User: The target is a surface-adhesin E family protein from Moraxella atlantae, possibly one domain of it: KDCEQVLSFFTKTYYAKAQKTADGKFYNSTVRQWKGDCANNKMSSQGYIYYTKGGSVVDSAQRNYNNWQTVYPDTVGESELNAACLLAGYRSTP

The starting design is an 86-residue minibinder: DEELEFEIEIEEDENMTIITVHAGGNEMTLVYPPSEDGKPKYKLTFDVKGRKFELEVESDKPPSAERLVKILKEIFIILIANYAKQ

Predicted starting complex, target first:
């Protein structure tokens, strides 16, 4: 029952101004893979890819396990999980 | 001018459905193909003040078209509120 409202989703962000990694490399967009637990309001980051403006990979990581984190009110993560859960049919509109 | 007025456009053909939501100078678009197994893959694009965000999710319990419009209005409000905090 606790796994009934678990979904996978992707987010992509495009930055007008280049962002910088800790080791000094620049990127202009990200793709992130998430798992969301709509019943328990948690998210797990499953991986990411950072891209240059031209589309070349700057950095990437993949996780082979779930790392569930509580989604806190008034954060971007809460907004993204809410959007995914509403579209997936696991939440009701007011 | 403090109340959000939504303009909704729906385009539909045999290949894709596109729902576009406009309010307050911002735009959000939902695109999805006809689902063969009843689990459509939604692609949401949100473009506000020149910033672009995309979200993709497969729906296990797809809402009706009527509910989908209501859902998009709610998502629009949620995302705008968060972008205002950035």
């Amino acid at each position: 029952k606790d796994c009934e409202q678990v979904l996978s989703f992707f987010t992509k962000t495009y930055y007008a101004k280049a962002q910088k990694t800790a080791d000094g490399k620049f990127y202009n967009s990200t793709v992130r893979q998430w798992k969301g637990d709509c019943a328990n309001n948690k998210m797990s980051s499953q991986g990411y890819i950072y891209y240059t403006k031209g589309g070349s990979v700057v950095d990437s990581a993949q996780r082979n396990y779930n790392n569930w984190q509580t989604v806190y009110p008034d954060t971007v993560g809460e907004s993204e999980l809410n959007a995914a859960c509403l579209l997936a049919g696991y939440r009701s509109t007011p | 001018d403090e109340e959000l007025e939504f303009e909704i456009e729906i385009e539909e053909d045999e290949n894709m459905t596109i729902i576009t939501v406009h309010a307050g100078g911002n735009e959000m678009t939902l695109v999805y193909p006809p689902s063969e197994d009843g689990k459509p893959k939604y692609k949401l694009t949100f473009d506000v003040k020149g910033r672009k965000f995309e979200l993709e999710v497969e729906s296990d319990k797809p809402p009706s078209a009527e509910r989908l419009v209501k859902i998009l209005k709610e998502i629009f409000i949620i995302l705008i509120a968060n972008y205002a905090k950035q």

Where do they meet?

Expert: The binder's fifth strand pairs with the target's F10–Y14 strand, while its L55 and V57 lie against target F9. The following binder loop, S59–K61, grips target L87–Y90, and the binder's helix runs along the target helix around S79–L87. All structures and binding outcomes here are computational estimates, and none has been measured.

User: What does P63→M + R67→E + K85→F do to the binder?

Expert: No real change in binding is expected. M63 settles against target L87, but F85 gives up the lysine's salt bridge to target D74, and E67 finds no steady partner. Gains and losses may cancel.

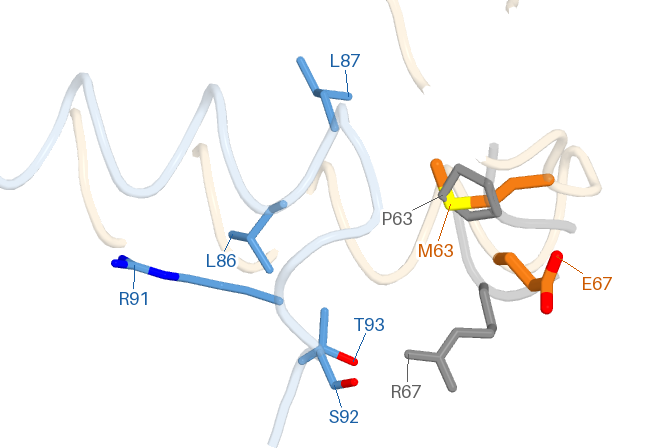
P63→M and R67→E near target L86, L87 and T93, with old side chains gray, new ones orange and target residues blue. The close-ups each come from a single predicted structure, whose polar contacts are dashed; a bond that most other predictions lack is treated as absent in the text.

User: How about Y42→T + F53→R + S59→I?

Expert: This variant is expected to hurt. R53 gains a salt bridge to target E80 and a hydrogen bond to T13. However, the smaller T42 only grazes target L87, and I59 loses serine's hydrogen bonds to the backbone of target L87 and A88. Those losses may outweigh the gains.

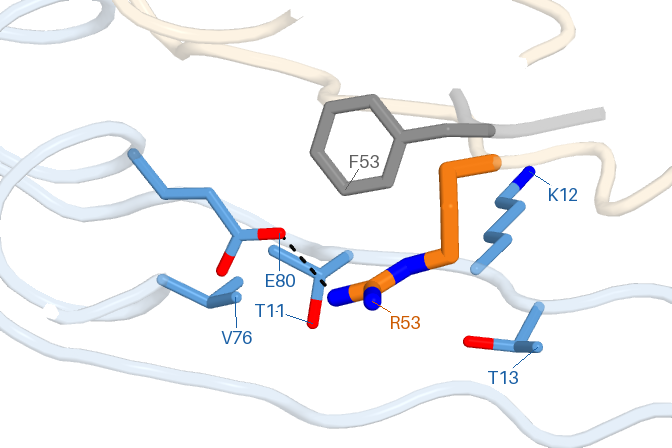
F53→R beside target T11, T13 and E80.

User: And S59→Y alone?

Expert: It is expected to hurt. Serine's short hydroxyl reaches the target backbone at L87 and A88, whereas tyrosine makes no lasting contact. Binder D60 also loses its hydrogen bond to target Y90, suggesting that the ring unsettles the loop.

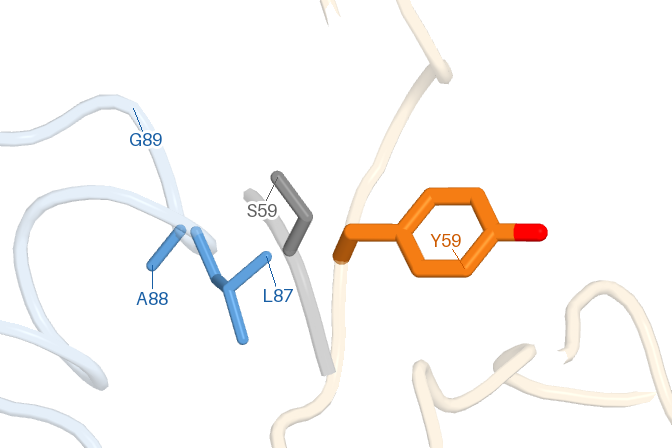
S59→Y near target L87, A88 and G89.

User: What happens with D60→L + E74→V + I75→Y?

Expert: It is expected to hurt badly, leaving no reliable binding arrangement. Originally D60 bonds to target Y90, E74 touches P94, and I75 nestles among A83, L86 and L87. Tyrosine may crowd that patch, though the mutations cannot be judged separately.

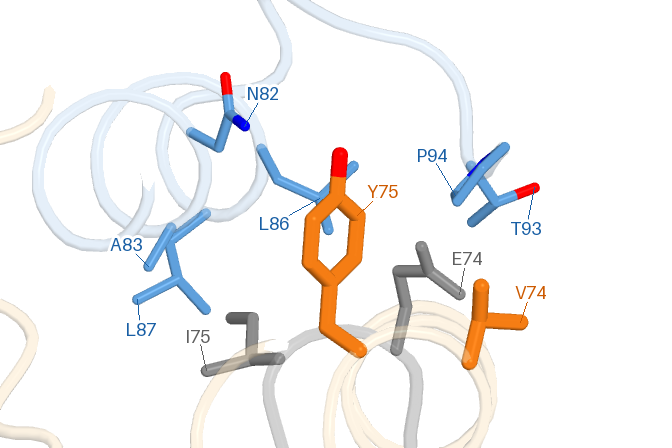
I75→Y and E74→V around target A83, L86, L87 and P94.

User: What about S59→F + P63→W + E74→W?

Expert: Together they are expected to hurt. W63 bonds to the backbone of target L87, and W74 spreads across target L86, T93 and P94. Yet the hydrogen bonds from binder S59 and D60 vanish, and the added surface apparently does not compensate.

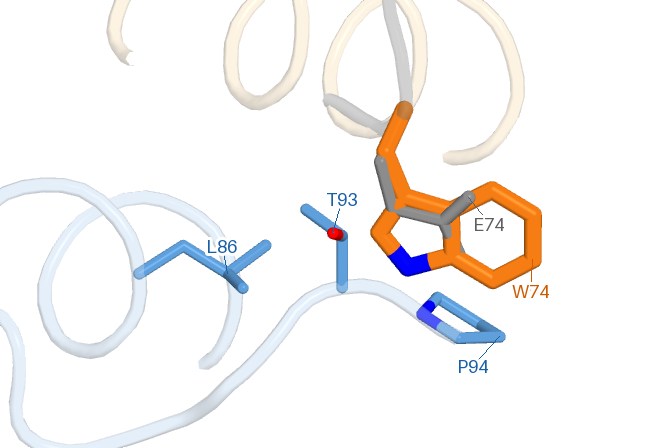
E74→W beside target L86, T93 and P94.

User: How does L55→H fare?

Expert: It is expected to hurt severely, and no convincing complex is predicted. Leucine sits among target F9, T11 and A84, where strand meets helix. Burying a polar ring in that largely nonpolar spot is probably costly.

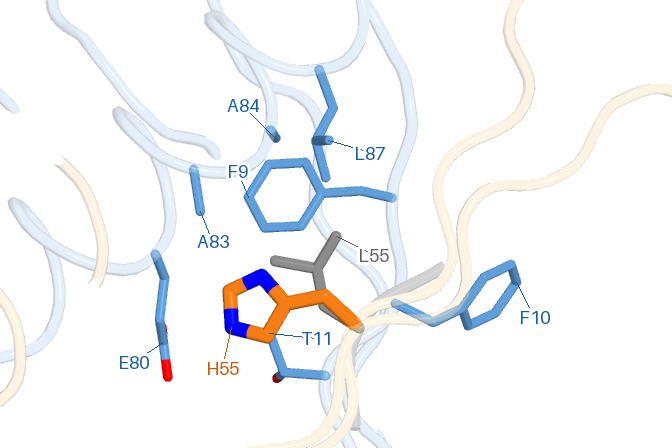
L55→H among target F9, T11 and A84.

User: And K61→L + I71→W + E74→Q?

Expert: This variant is expected to hurt greatly, with the binder's placement becoming uncertain. In the running best, K61 contacts target A88 and Y90, I71 rests on L86 and T93, and E74 meets P94. Tryptophan might be too large, but nothing isolates it.

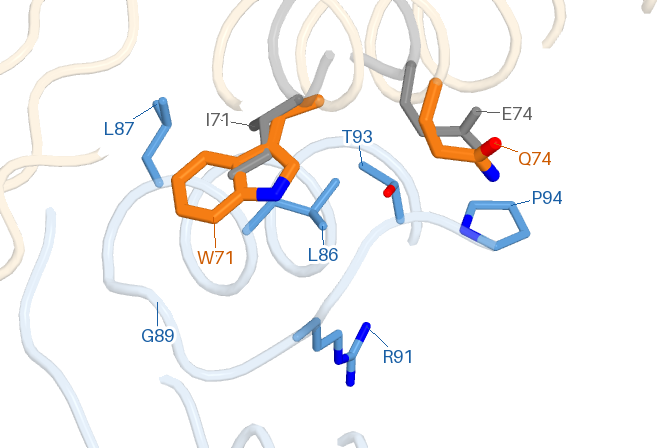
I71→W and E74→Q near target L86, T93 and P94.

User: What comes of Y42→H + D60→K + I78→Q?

Expert: Predicted binding stays about level. Q78 hydrogen-bonds to target E78, N82 and the S79 backbone, where isoleucine offers only surface contact. Meanwhile H42 largely lets go of target L87, and K60 drops the bond to Y90, possibly offsetting that gain.

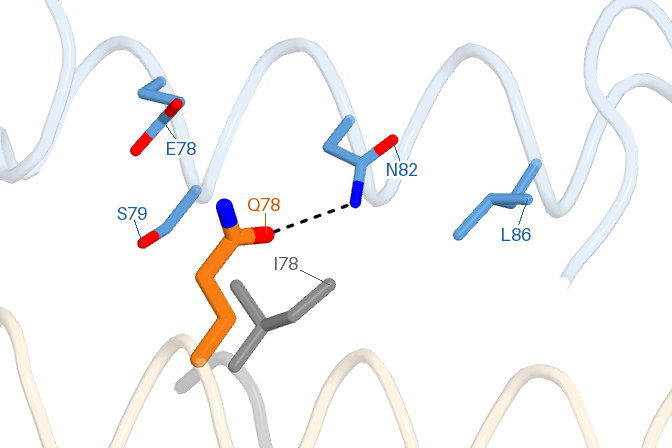
I78→Q beside target E78, S79 and N82.

User: What about F53→S + D60→I + K70→F?

Expert: The combination is expected to hurt substantially. Serine gives up phenylalanine's contact with target T11 and E80, I60 cannot bond to Y90, and F70 merely brushes T93, as lysine does. Two attachment points seem to weaken with little in return.

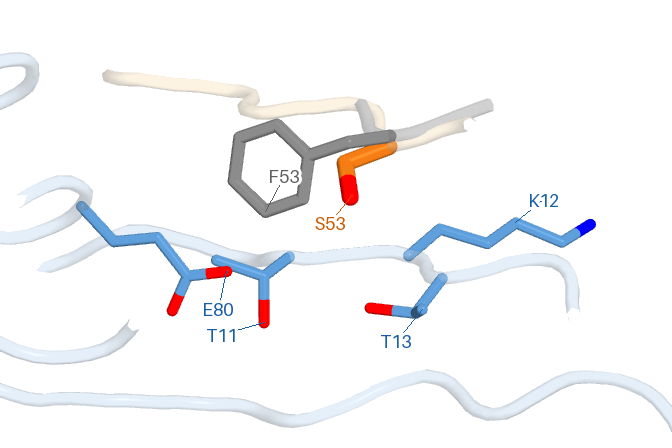
F53→S near target T11, T13 and E80.

User: And Y42→F + E58→Q + K70→Y?

Expert: It is expected to make little difference. F42 still covers target L87, so the tyrosine hydroxyl looks dispensable, and Q58 remains peripheral. Y70 leans on target T93, while binder E56 loses its salt bridge to target K12.

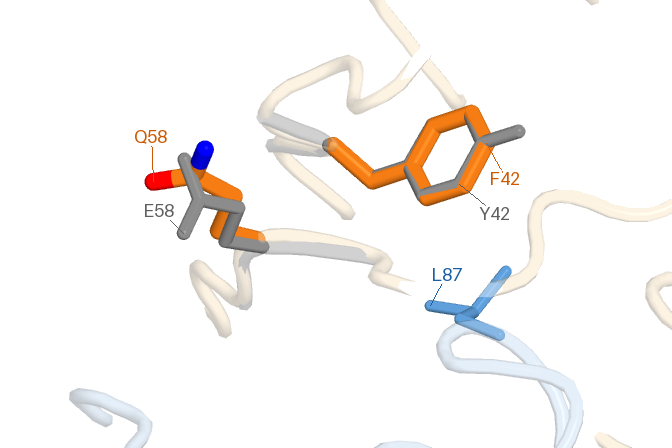
Y42→F and E58→Q with target L87.

User: What does K70→T + I78→Q + L79→M do?

Expert: This variant is expected to help, and it becomes the running best. T70 and M79 turn glancing contacts into closer ones with target T93 and S79, respectively. Q78 hydrogen-bonds to target E78 and N82, and the binder's own N82 gains a bond to the backbone of target T75. The binder helix seems better matched to this polar surface, despite a few lost contacts elsewhere, though no single mutation can take the credit.

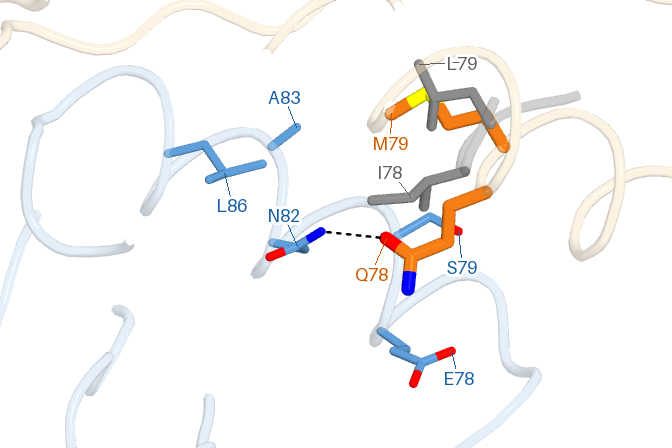
I78→Q and L79→M along target E78, S79 and N82.

User: On that background, what about F53→I?

Expert: It is expected to help, so it joins those three mutations in the running best. Contact shifts from target T11 and E80 to T13. Binder Y83 now reaches target E80, and binder E56 regains its salt bridge to K12. Branched isoleucine suits a strand, and replacing the ring may let its neighbours settle closer.

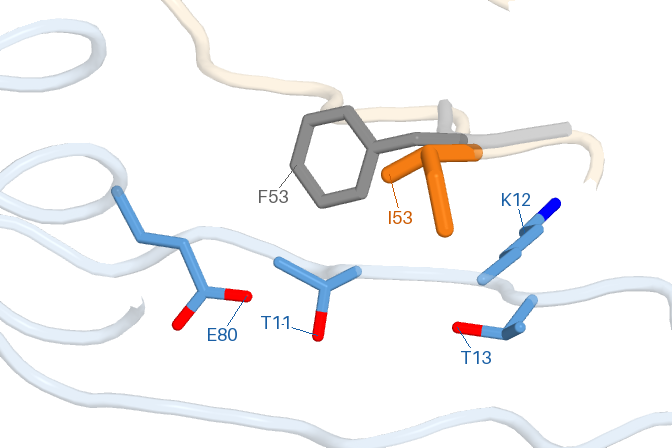
F53→I beside target T11, T13 and E80.

User: How about L55→K + V57→Y + K85→Q?

Expert: These are expected to hurt heavily, and no dependable complex emerges. L55 and V57 together cover target F9, with V57 also touching A84 and L87, while K85 scarcely reaches target D74. A buried charge and a bulky ring plausibly spoil that nonpolar patch.

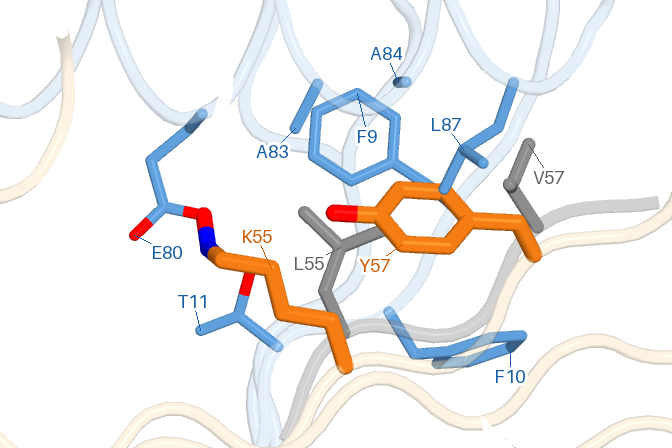
V57→Y and L55→K around target F9, A84 and L87.

User: And I71→F?

Expert: It is expected to neither help nor hurt, and is not kept. Phenylalanine retains target L86 and adds S92, but binder R67 loses its hydrogen bond to target T93. This looks like an even trade.

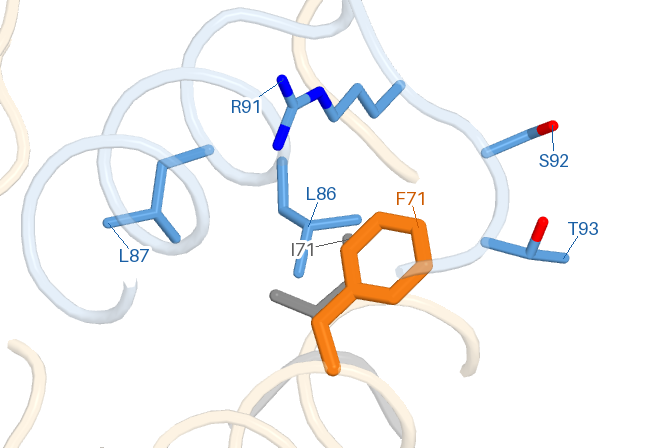
I71→F near target L86, S92 and T93.

User: What does R51→M do?

Expert: Little change is expected, so arginine stays. Methionine keeps the contact with target Y15 but not T13, and binder G50 loses its backbone bond to target A16. The positive charge appears unnecessary.

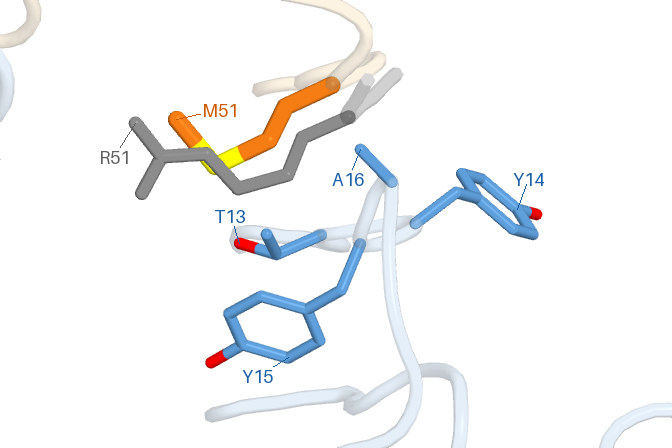
R51→M beside target T13 and Y15.

User: And P63→F?

Expert: That mutation is expected to hurt. Phenylalanine presses against target L87 and G89, where proline hardly touches the target. However, binder K61 loses its backbone bond to target A88, and binder Q78 its bond to target E78. The ring may shift the binder out of position.

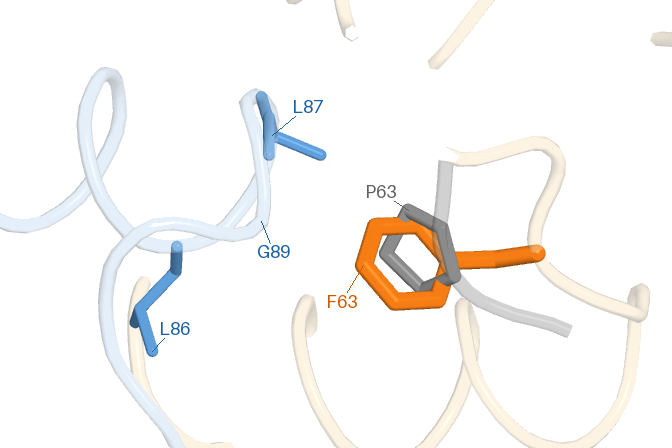
P63→F near target L86, L87 and G89.

User: Which design comes out best overall?

Expert: The one carrying F53→I + K70→T + I78→Q + L79→M. It is predicted to bind far better than the start, with a confidently modelled interface.

Its sequence is: DEELEFEIEIEEDENMTIITVHAGGNEMTLVYPPSEDGKPKYKLTFDVKGRKIELEVESDKPPSAERLVTILKEIFIQMIANYAKQ

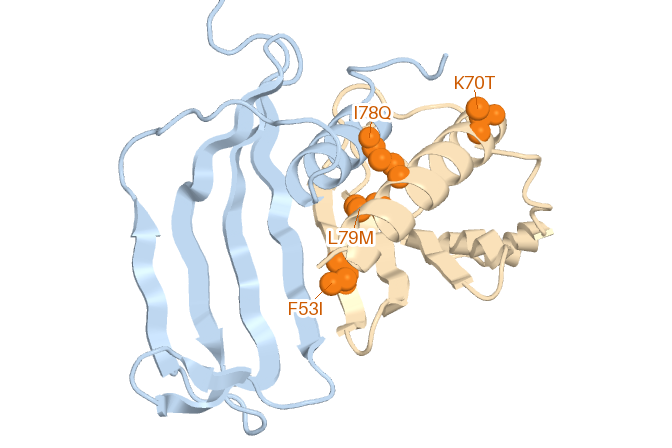
The final complex, with the target pale blue, the binder pale orange and side chains that differ from the start as orange spheres.

User: So what does this target want from a binder?

Expert: The predictions favor a strand paired with target F10–A16, with isoleucine rather than phenylalanine at binder position 53. Compact nonpolar residues at binder 55, 57 and 75 cover the patch formed by target F9, A83, A84 and L87. In the binder loop, they favor a small serine at 59 for the target backbone, with D60 reaching target Y90. Along the binder helix, T70, Q78 and M79 are favored as a set, bringing close contact with target T93 and S79 and hydrogen bonds to target E78 and N82.

They argue against polar or charged side chains at binder 55 and large rings at 59 or 63. Rings at 57 and 75 are also suspect, though seen only alongside other mutations. Extra contact does not appear worthwhile when it costs the loop its hydrogen bonds.